# Substitutions in a minibinder against a CHC2 zinc finger protein

Our target is the CHC2 zinc finger domain-containing protein from Eubacterium callanderi.

Target sequence: MTTKEKADLIKASLTMRELLGMYGLARNSRHNRIPCPIHDGKDRNFSFTDFGFKCFVCGAEGGLVHFVELYRGLSFEAALEEINGRFRLWEDYPELESVESSRNQHKKDS

Starting minibinder, 70 residues: GWRELLRALERLISRVPRDSILAIRARETYRALRETGEAVERGDSDLAFEFRLVRDTAPALISVRRRALQ

Predicted complex (target, then binder):
């Protein structure tokens, strides 16, 4: 799979809350707001939706993969592989080019 | 533009099982894209960031479905 195809599969398979959960973040965030993990803020200025995030203090913003790049200090390609290490998106589809079932392998874990 | 993405999402939704994760994700993305796109056209800059994220997600869903049909 190309890096673009991996990124597309991530966007199609995961919400931002599920992604944050791999780092123990946002577990109890009632209004989709947490202290910013990027600049280690104390106030709840990191806001997220299903599609991405924005910190109103440090200005960090982006989608799922970019969060991992910033939080872990990884390249784009390394961030893709870290996400897949947790969620096994492209290893769990040996005939992977089939999309209709791509997300359902883990549907009850999210 | 983004209205073309809405039409593409409608086609995607009609072509996949109704209860599939892809269909659920596509309907959520459709709603968010329409709401944020209309808000941005009215000049609501507070939703411009969300609009960009949703606009980027819609093509990803379509691309994932297209690859499965190869």
């Amino acid at each position: 799979m190309t890096t673009k195809e991996k990124a597309d599969l991530i966007k199609a398979s995961l919400t931002m809350r599920e992604l944050l959960g791999m780092y123990g973040l946002a577990r109890n965030s009632r209004h989709n707001r947490i202290p910013c993990p990027i600049h280690d803020g104390k106030d709840r200025n990191f806001s997220f939706t299903d599609f991405g995030f924005k910190c109103f203090v440090c200005g960090a913003e982006g989608g799922l993969v970019h969060f991992v790049e910033l939080y872990r200090g990884l390249s784009f390609e390394a961030a893709l592989e870290e996400i897949n290490g947790r969620f096994r998106l492209w290893e769990d589809y040996p005939e992977l080019e089939s999309v209709e079932s791509s997300r359902n392998q883990h549907k009850k874990d999210s | 533009g983004w209205r073309e993405l809405l039409r593409a999402l409608e086609r995607l939704i009609s072509r996949v099982p109704r209860d599939s994760i892809l269909a659920i994700r596509a309907r959520e993305t459709y709603r968010a894209l329409r709401e944020t796109g209309e808000a941005v056209e009215r000049g609501d800059s507070d939703l411009a960031f969300e609009f960009r994220l949703v606009r980027d997600t819609a093509p990803a869903l379509i691309s994932v479905r297209r690859r499965a049909l190869q």

The structures and binding outcomes we discuss are all computational predictions, and none has been measured.

## E28Y and A32M

We begin with two substitutions in the binder's second helix. Glu28 sits near the target's Asp50, another negative charge, while Ala32 rests against the target's Phe51.

Predicted binding is much weaker, so the starting sequence remains our working design. Tyr28 lies against Asp50 and Phe51, and Met32 also meets Phe51, but the binder shifts. Its Arg25 gains a hydrogen bond to the backbone of target Ala12, while its Arg67 loses a salt bridge to target Glu97. The added bulk may push the helix out of place, though we cannot say which substitution is responsible.

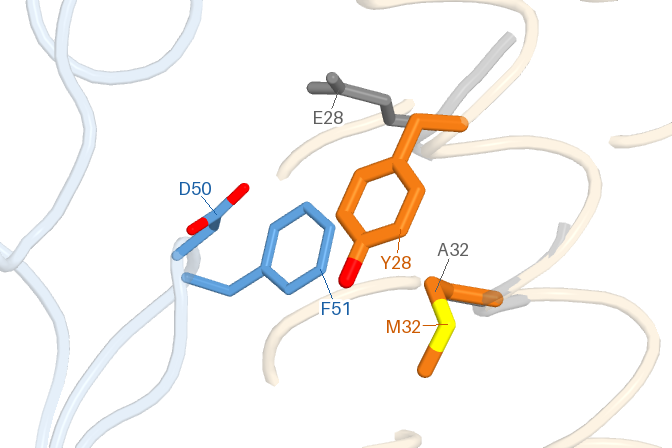
E28Y and A32M beside target Asp50 and Phe51, with old side chains in gray, new ones in orange and target residues in blue. These views use one predicted model apiece and draw its polar contacts as dashes; the text follows the consensus of the predictions, so the two can differ.

## A60F

Now we move to the binder's third helix. Ala60 nestles against the target's Asp8 and Lys11, and this mutant adds a phenyl ring to its methyl group.

The substitution is computed to be highly unfavorable, and we discard it. No reliable bound arrangement emerges, so we have no new contacts to trust. Probably the two helices approach too closely here to admit a ring.

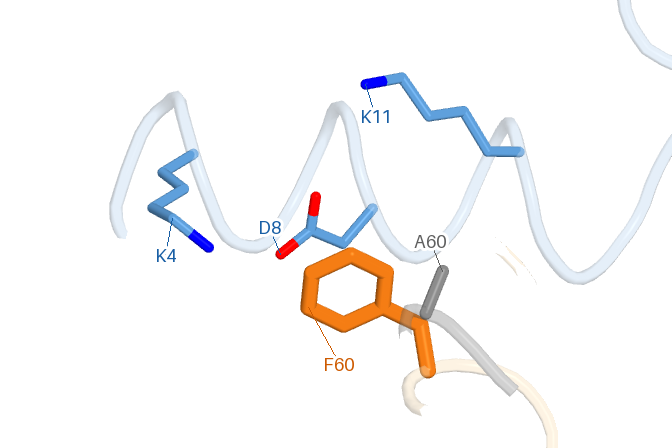
A60F with target Lys4, Asp8 and Lys11.

## F49P

Earlier in the same helix, binder Phe49 lies across the target's strand residues Lys54, Glu61 and Gly62. Here it becomes proline.

This mutant has far weaker predicted binding, and its placement on the target is uncertain. Proline lacks the backbone amide hydrogen that a helix uses for hydrogen bonding, so it may distort the helix as well as cover less of the target.

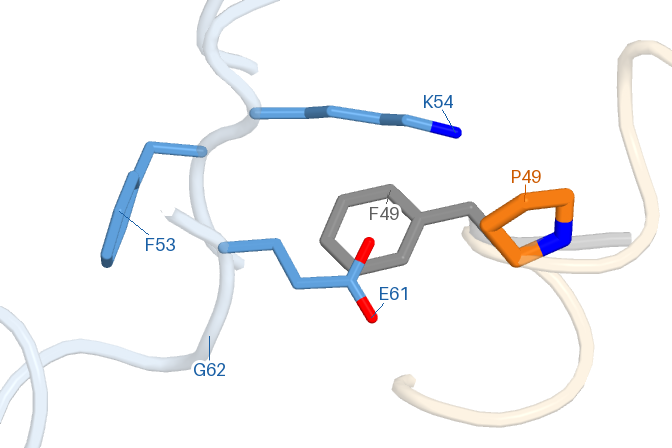
F49P overlaid on the earlier pose, with target Phe53, Lys54, Glu61 and Gly62.

## A60N and A68H

Next, two alanines in the binder's third helix become larger and more polar. Ala60 contacts target Asp8 and Lys11, whereas Ala68 only grazes target Glu97 and Val99.

Together they are computed to be very unfavorable, leaving no dependable model of the complex. Crowding at position 60 would agree with A60F, but the histidine could also contribute.

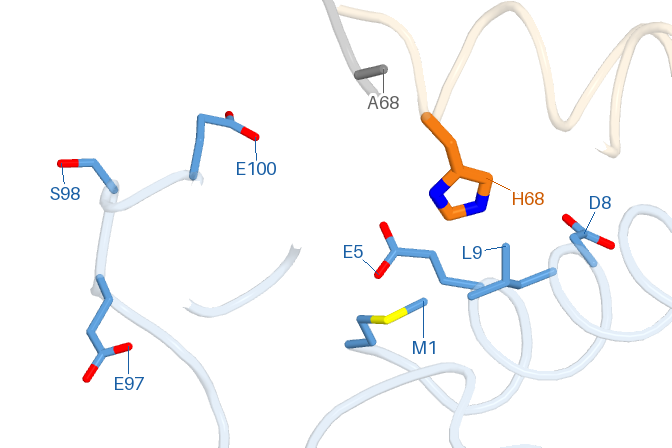
A68H with target residues including Met1, Glu5, Glu97 and Glu100.

## D19R and F49L

This mutant reverses the charge of Asp19, a binder loop residue with no lasting target contact. It also puts leucine in place of Phe49, whose ring covers target Lys54, Glu61 and Gly62.

Predicted binding is stronger, and both substitutions enter the working design. Leu49 keeps Lys54 and Glu61 but gives up Gly62, while Arg19 finds no steady partner. The binder shifts, and its Arg67 loses the salt bridge to target Glu97. Leucine, compact and well suited to helices, may let the binder settle more comfortably on the strands. An indirect effect of the loop charge is also possible, so the credit belongs to the pair.

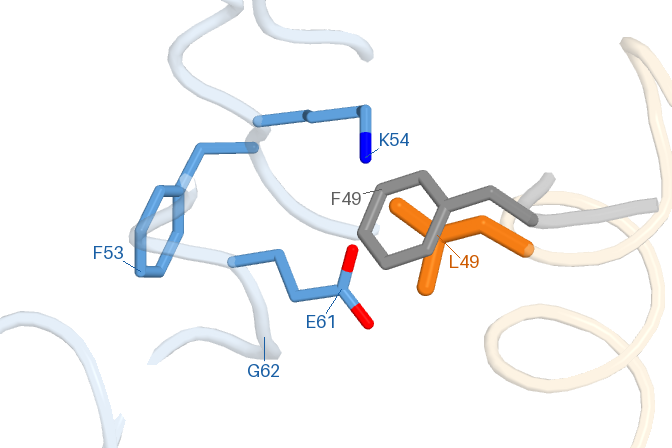
F49L with target Phe53, Lys54, Glu61 and Gly62.

## T29M

Back in the second helix, Thr29 is one of the binder residues gathered around the target's Phe51. We exchange its short, branched side chain for a long, flexible methionine.

The result is much weaker predicted binding, with no trustworthy placement of the binder. Methionine often sits well against aromatic rings, so the likelier difficulty is a lack of room. Thr29 stays.

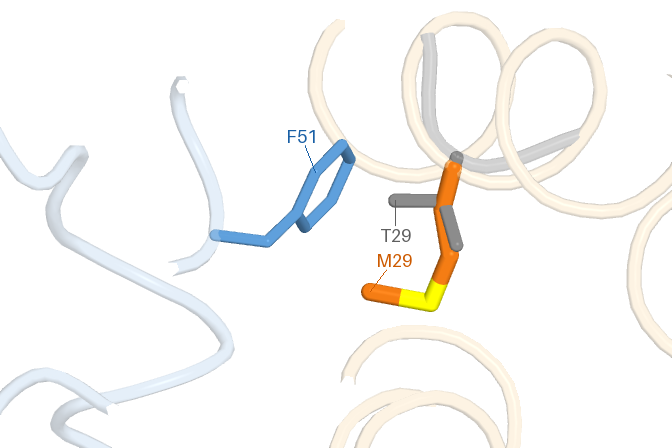
T29M superimposed on the earlier pose, beside target Phe51.

## E50D and R67F

In the binder's third helix, Glu50 leans on target Thr49 and hydrogen bonds to it, while Arg67 lies against target Met1 and Glu5. We shorten the first and make the second aromatic.

The pair is computed to be strongly unfavorable. Asp50 now hardly reaches Thr49, and Phe67 only brushes Glu5. Aspartate seems too short to keep the hydrogen bond, and phenylalanine offers no positive charge to an acidic neighbor. Either loss could matter.

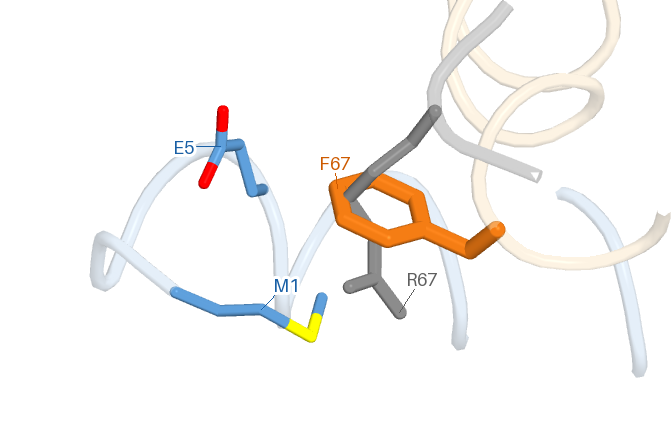
R67F near target Met1 and Glu5, with the old binder overlaid on the new pose.

## E50D and R67K

Again we shorten binder Glu50, the partner of target Thr49. This time binder Arg67, beside target Met1 and Glu5, becomes lysine, which is also positive.

Predicted binding is far weaker than for the working design, and the bound geometry is unresolved. Keeping the charge at position 67 is therefore not enough. Suspicion falls on the shared E50D, although neither mutant isolates it.

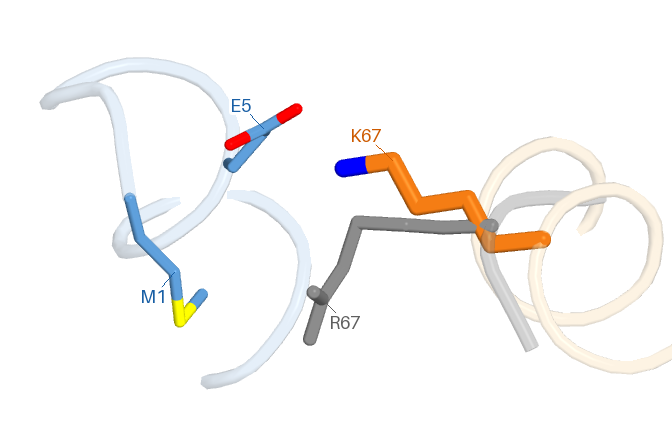
R67K placed on the earlier pose, with target Met1 and Glu5.

## E28H

What happens if we change binder Glu28 alone? Its negative charge sits near target Asp50, and histidine replaces it with a mostly neutral ring.

Binding is predicted to be much weaker, so we keep the glutamate. His28 does hydrogen bond to Asp50 and rests against both Asp50 and Phe51, but binder Val64 loses its contact with target Asp8. A local gain may disturb the fit elsewhere, though these contacts do not fully explain so large a drop.

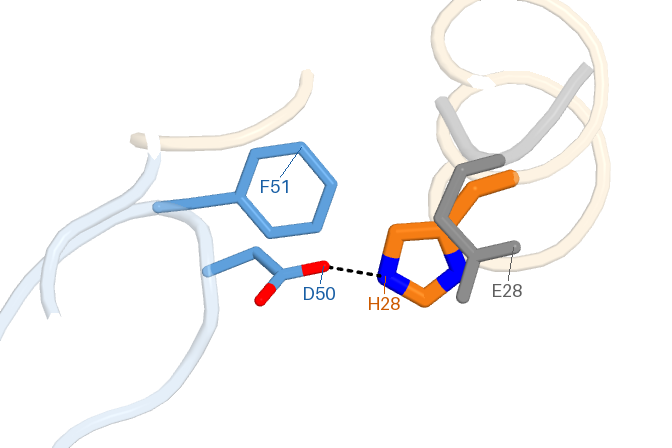
E28H beside target Asp50 and Phe51.

## S63A

Ser63, in the binder's third helix, forms a hydrogen bond with target Asp8. Changing it to alanine removes just the hydroxyl group.

This substitution is computed to be favorable, and it joins D19R and F49L in the working design. Ala63 only skims Asp8, so no new contact explains the gain. Alanine favors helices more than serine does, and a surface hydrogen bond may be worth little when water can satisfy both partners.

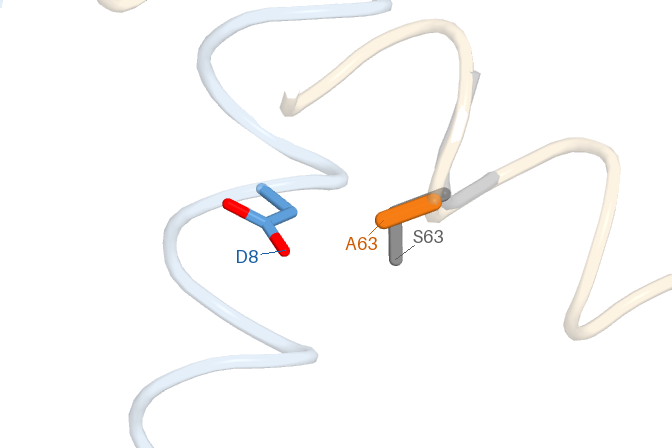
S63A beside target Asp8.

## E28D and L49Q

Here we shorten binder Glu28, keeping its negative charge near target Asp50. We also turn binder Leu49, which touches target Lys54 and Glu61, into polar glutamine.

Predicted binding becomes far weaker, and the binder has no well-defined position. Glutamine may be a poor match for the hydrocarbon stems of those target side chains, but we cannot separate its effect from that of Asp28.

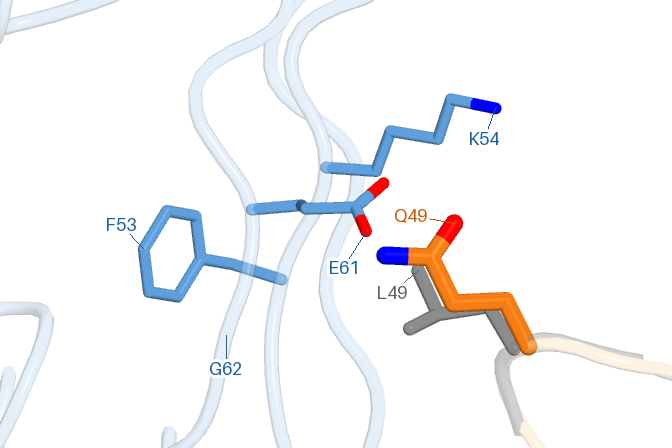
L49Q overlaid on the earlier pose, with target Phe53, Lys54, Glu61 and Gly62.

## E50N and L61I

Binder Glu50, hydrogen bonded to target Thr49, now becomes a neutral asparagine. Binder Leu61, which sits against target Ala12, becomes its isomer isoleucine.

Predicted binding is essentially unchanged, and neither substitution is carried forward. Asn50 still touches Thr49 and hydrogen bonds to it, and Ile61 still meets Ala12. Preserving those interactions plausibly accounts for the tie.

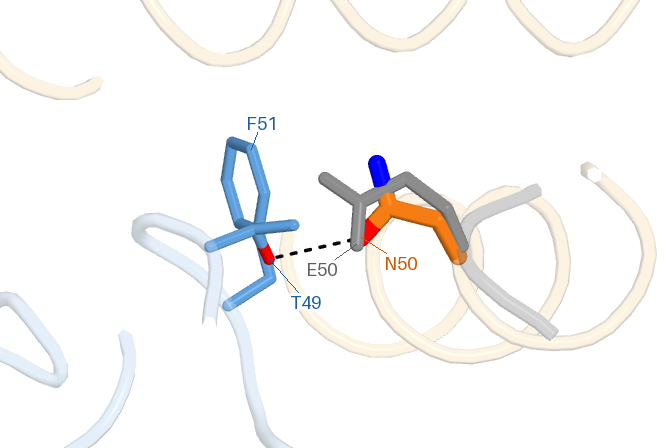
E50N with target Thr49 and Phe51.

## E50L and A60R

This mutant puts leucine at binder Glu50, the hydrogen bonding partner of target Thr49. It also puts arginine at binder Ala60, against target Asp8 and Lys11.

The combination is computed to be very unfavorable, and no convincing complex appears. Leucine's side chain cannot hydrogen bond. Arginine could in principle pair with Asp8, but it may simply be too large, like the earlier replacements for Ala60.

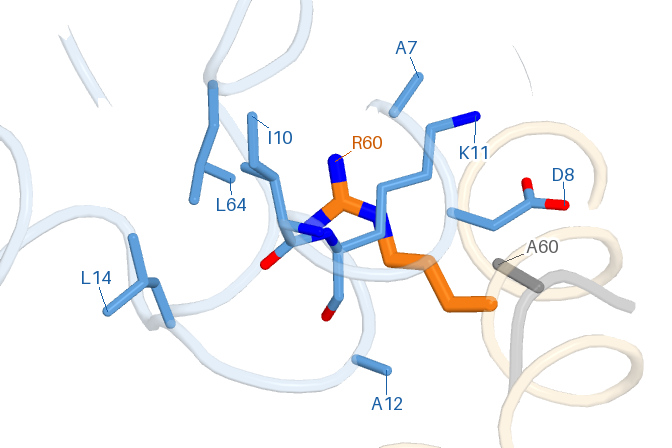
A60R superimposed on the earlier pose, with target residues including Asp8, Lys11 and Ala12.

## E50N

Now we take E50N by itself. Binder Glu50, which contacts target Thr49, becomes asparagine while Leu61 stays in place.

Predicted binding is much weaker, with no reliable bound structure. That is striking, because the same substitution was tolerated alongside L61I. Isoleucine may compensate subtly, or the prediction may be fragile here; the contacts do not tell us which. We keep Glu50.

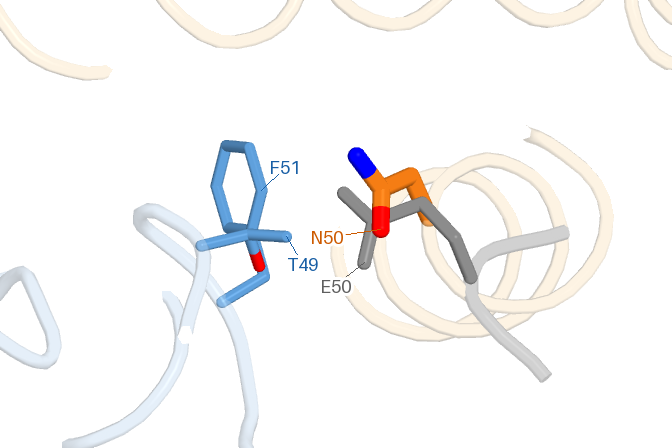
E50N beside target Thr49 and Phe51.

## V54Y

Val54 reaches the target's Phe51 from the binder's third helix. Tyrosine brings an aromatic ring to that contact.

The substitution is computed to be highly unfavorable, and the binder cannot be placed with confidence. As with T29M, the likely reading is that the space around Phe51 suits a short side chain.

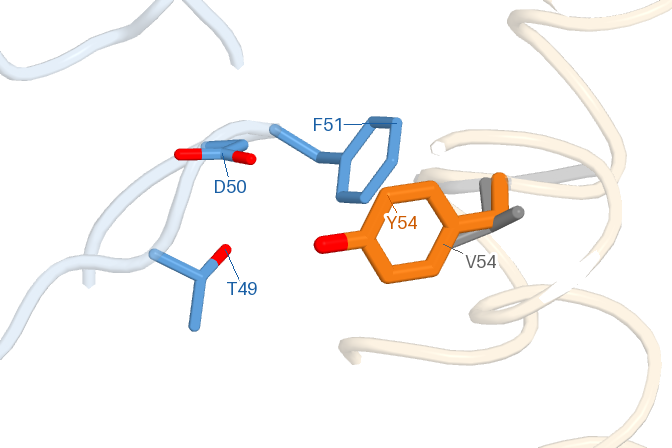
V54Y placed on the earlier pose, with target Thr49, Asp50 and Phe51.

## L49Y and L61S

Two binder leucines change together. Leu49, against target Lys54 and Glu61, becomes tyrosine, and Leu61, against target Ala12, becomes serine.

We get far weaker predicted binding and an uncertain complex. Serine probably gives up the nonpolar contact with Ala12. Tyrosine may add a cost, although the starting design accommodates a phenylalanine ring at that position.

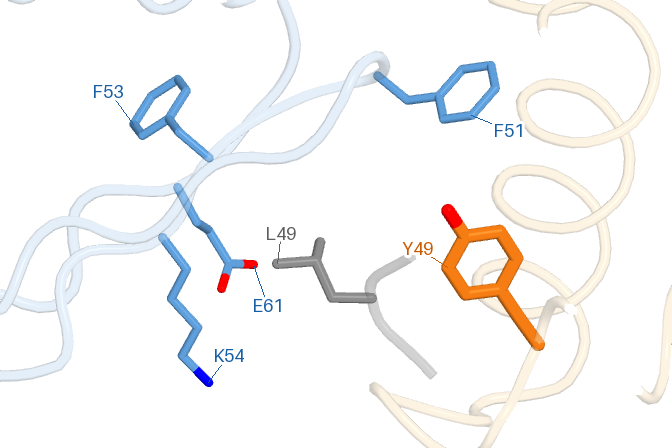
L49Y overlaid on the earlier pose, with target Phe51, Phe53, Lys54 and Glu61.

## S20P

Ser20 lies in the loop leading into the binder's second helix and has no persistent target contact. It becomes proline.

Binding is predicted to be much weaker. Pro20 has no steady target partner either, so the contacts offer no explanation. Perhaps proline restricts the loop in a way that alters how the helices sit together.

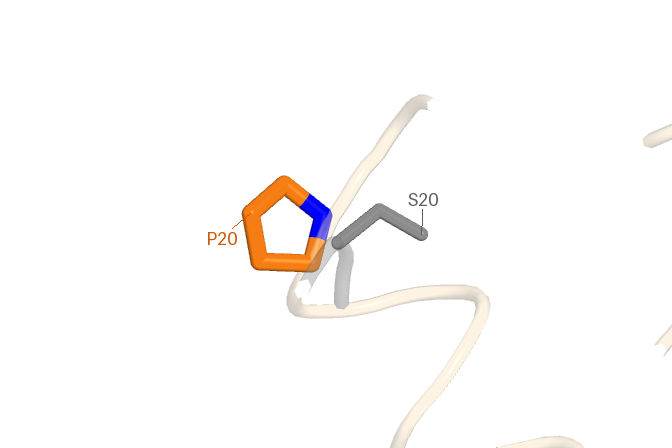
S20P with the old binder overlaid on the new pose and no target residue near enough to draw.

## L22A and A60Y

This mutant trims Leu22, in the binder's second helix and without regular target contact, to alanine. It also places tyrosine at binder Ala60, next to target Asp8 and Lys11.

The pair is computed to be strongly unfavorable, with no credible bound arrangement, and the working design stands. Crowding at position 60 again fits, while losing Leu22 might loosen the binder's own fold.

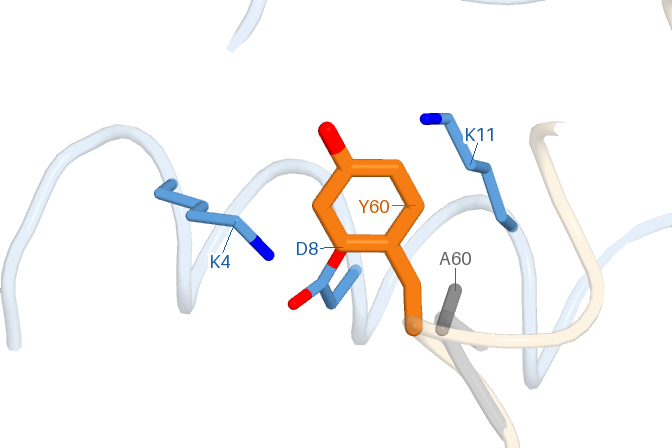
A60Y superimposed on the earlier pose, with target Lys4, Asp8 and Lys11.

## The design with D19R, F49L and S63A

The best design overall carries these three substitutions, and its predicted binding is far stronger than that of the starting sequence.

Final sequence: GWRELLRALERLISRVPRRSILAIRARETYRALRETGEAVERGDSDLALEFRLVRDTAPALIAVRRRALQ

Its interface is modelled with confidence. Compared with the start, binder Arg52 adds a salt bridge to target Glu61, and binder Leu53 extends its reach to target Gly62.

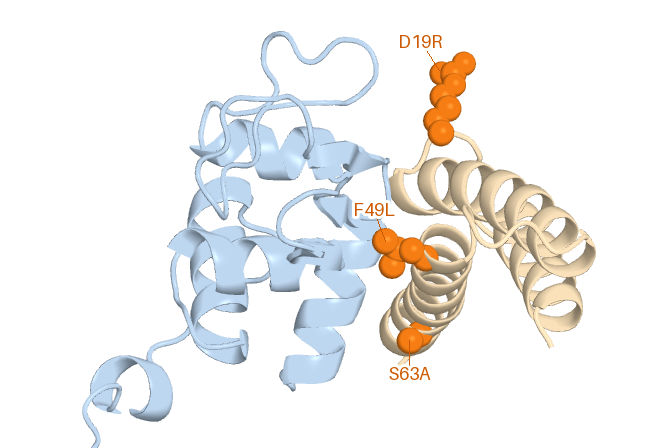
The whole final complex, with the target in pale blue, the binder in pale orange and side chains that differ from the start as orange spheres.

So what does this target want? The predictions favor a snug, largely nonpolar cradle for its Phe51, formed by binder Thr29, Ala32, Leu53, Val54 and Thr57. Against the target helix spanning Asp8 to Ala12, they favor a small Ala60 with aliphatic side chains at binder positions 61 and 64, and alanine over serine at 63. Binder position 49 does best with leucine, a result obtained together with Arg19.

Polar contacts complete the modelled interface. Binder Arg25 hydrogen bonds to the backbone of target Lys11 and Leu14, and binder Glu50 to target Thr49. Binder Arg52 and Arg67 pair with target Glu61 and Glu5, respectively.

The predictions argue against enlarging binder position 60, adding bulk around target Phe51, or putting proline at binder positions 20 or 49. They also favor keeping binder Glu50 and even Glu28, despite its acidic neighbor. On this surface, a close fit appears to count for more than an extra hydrogen bond.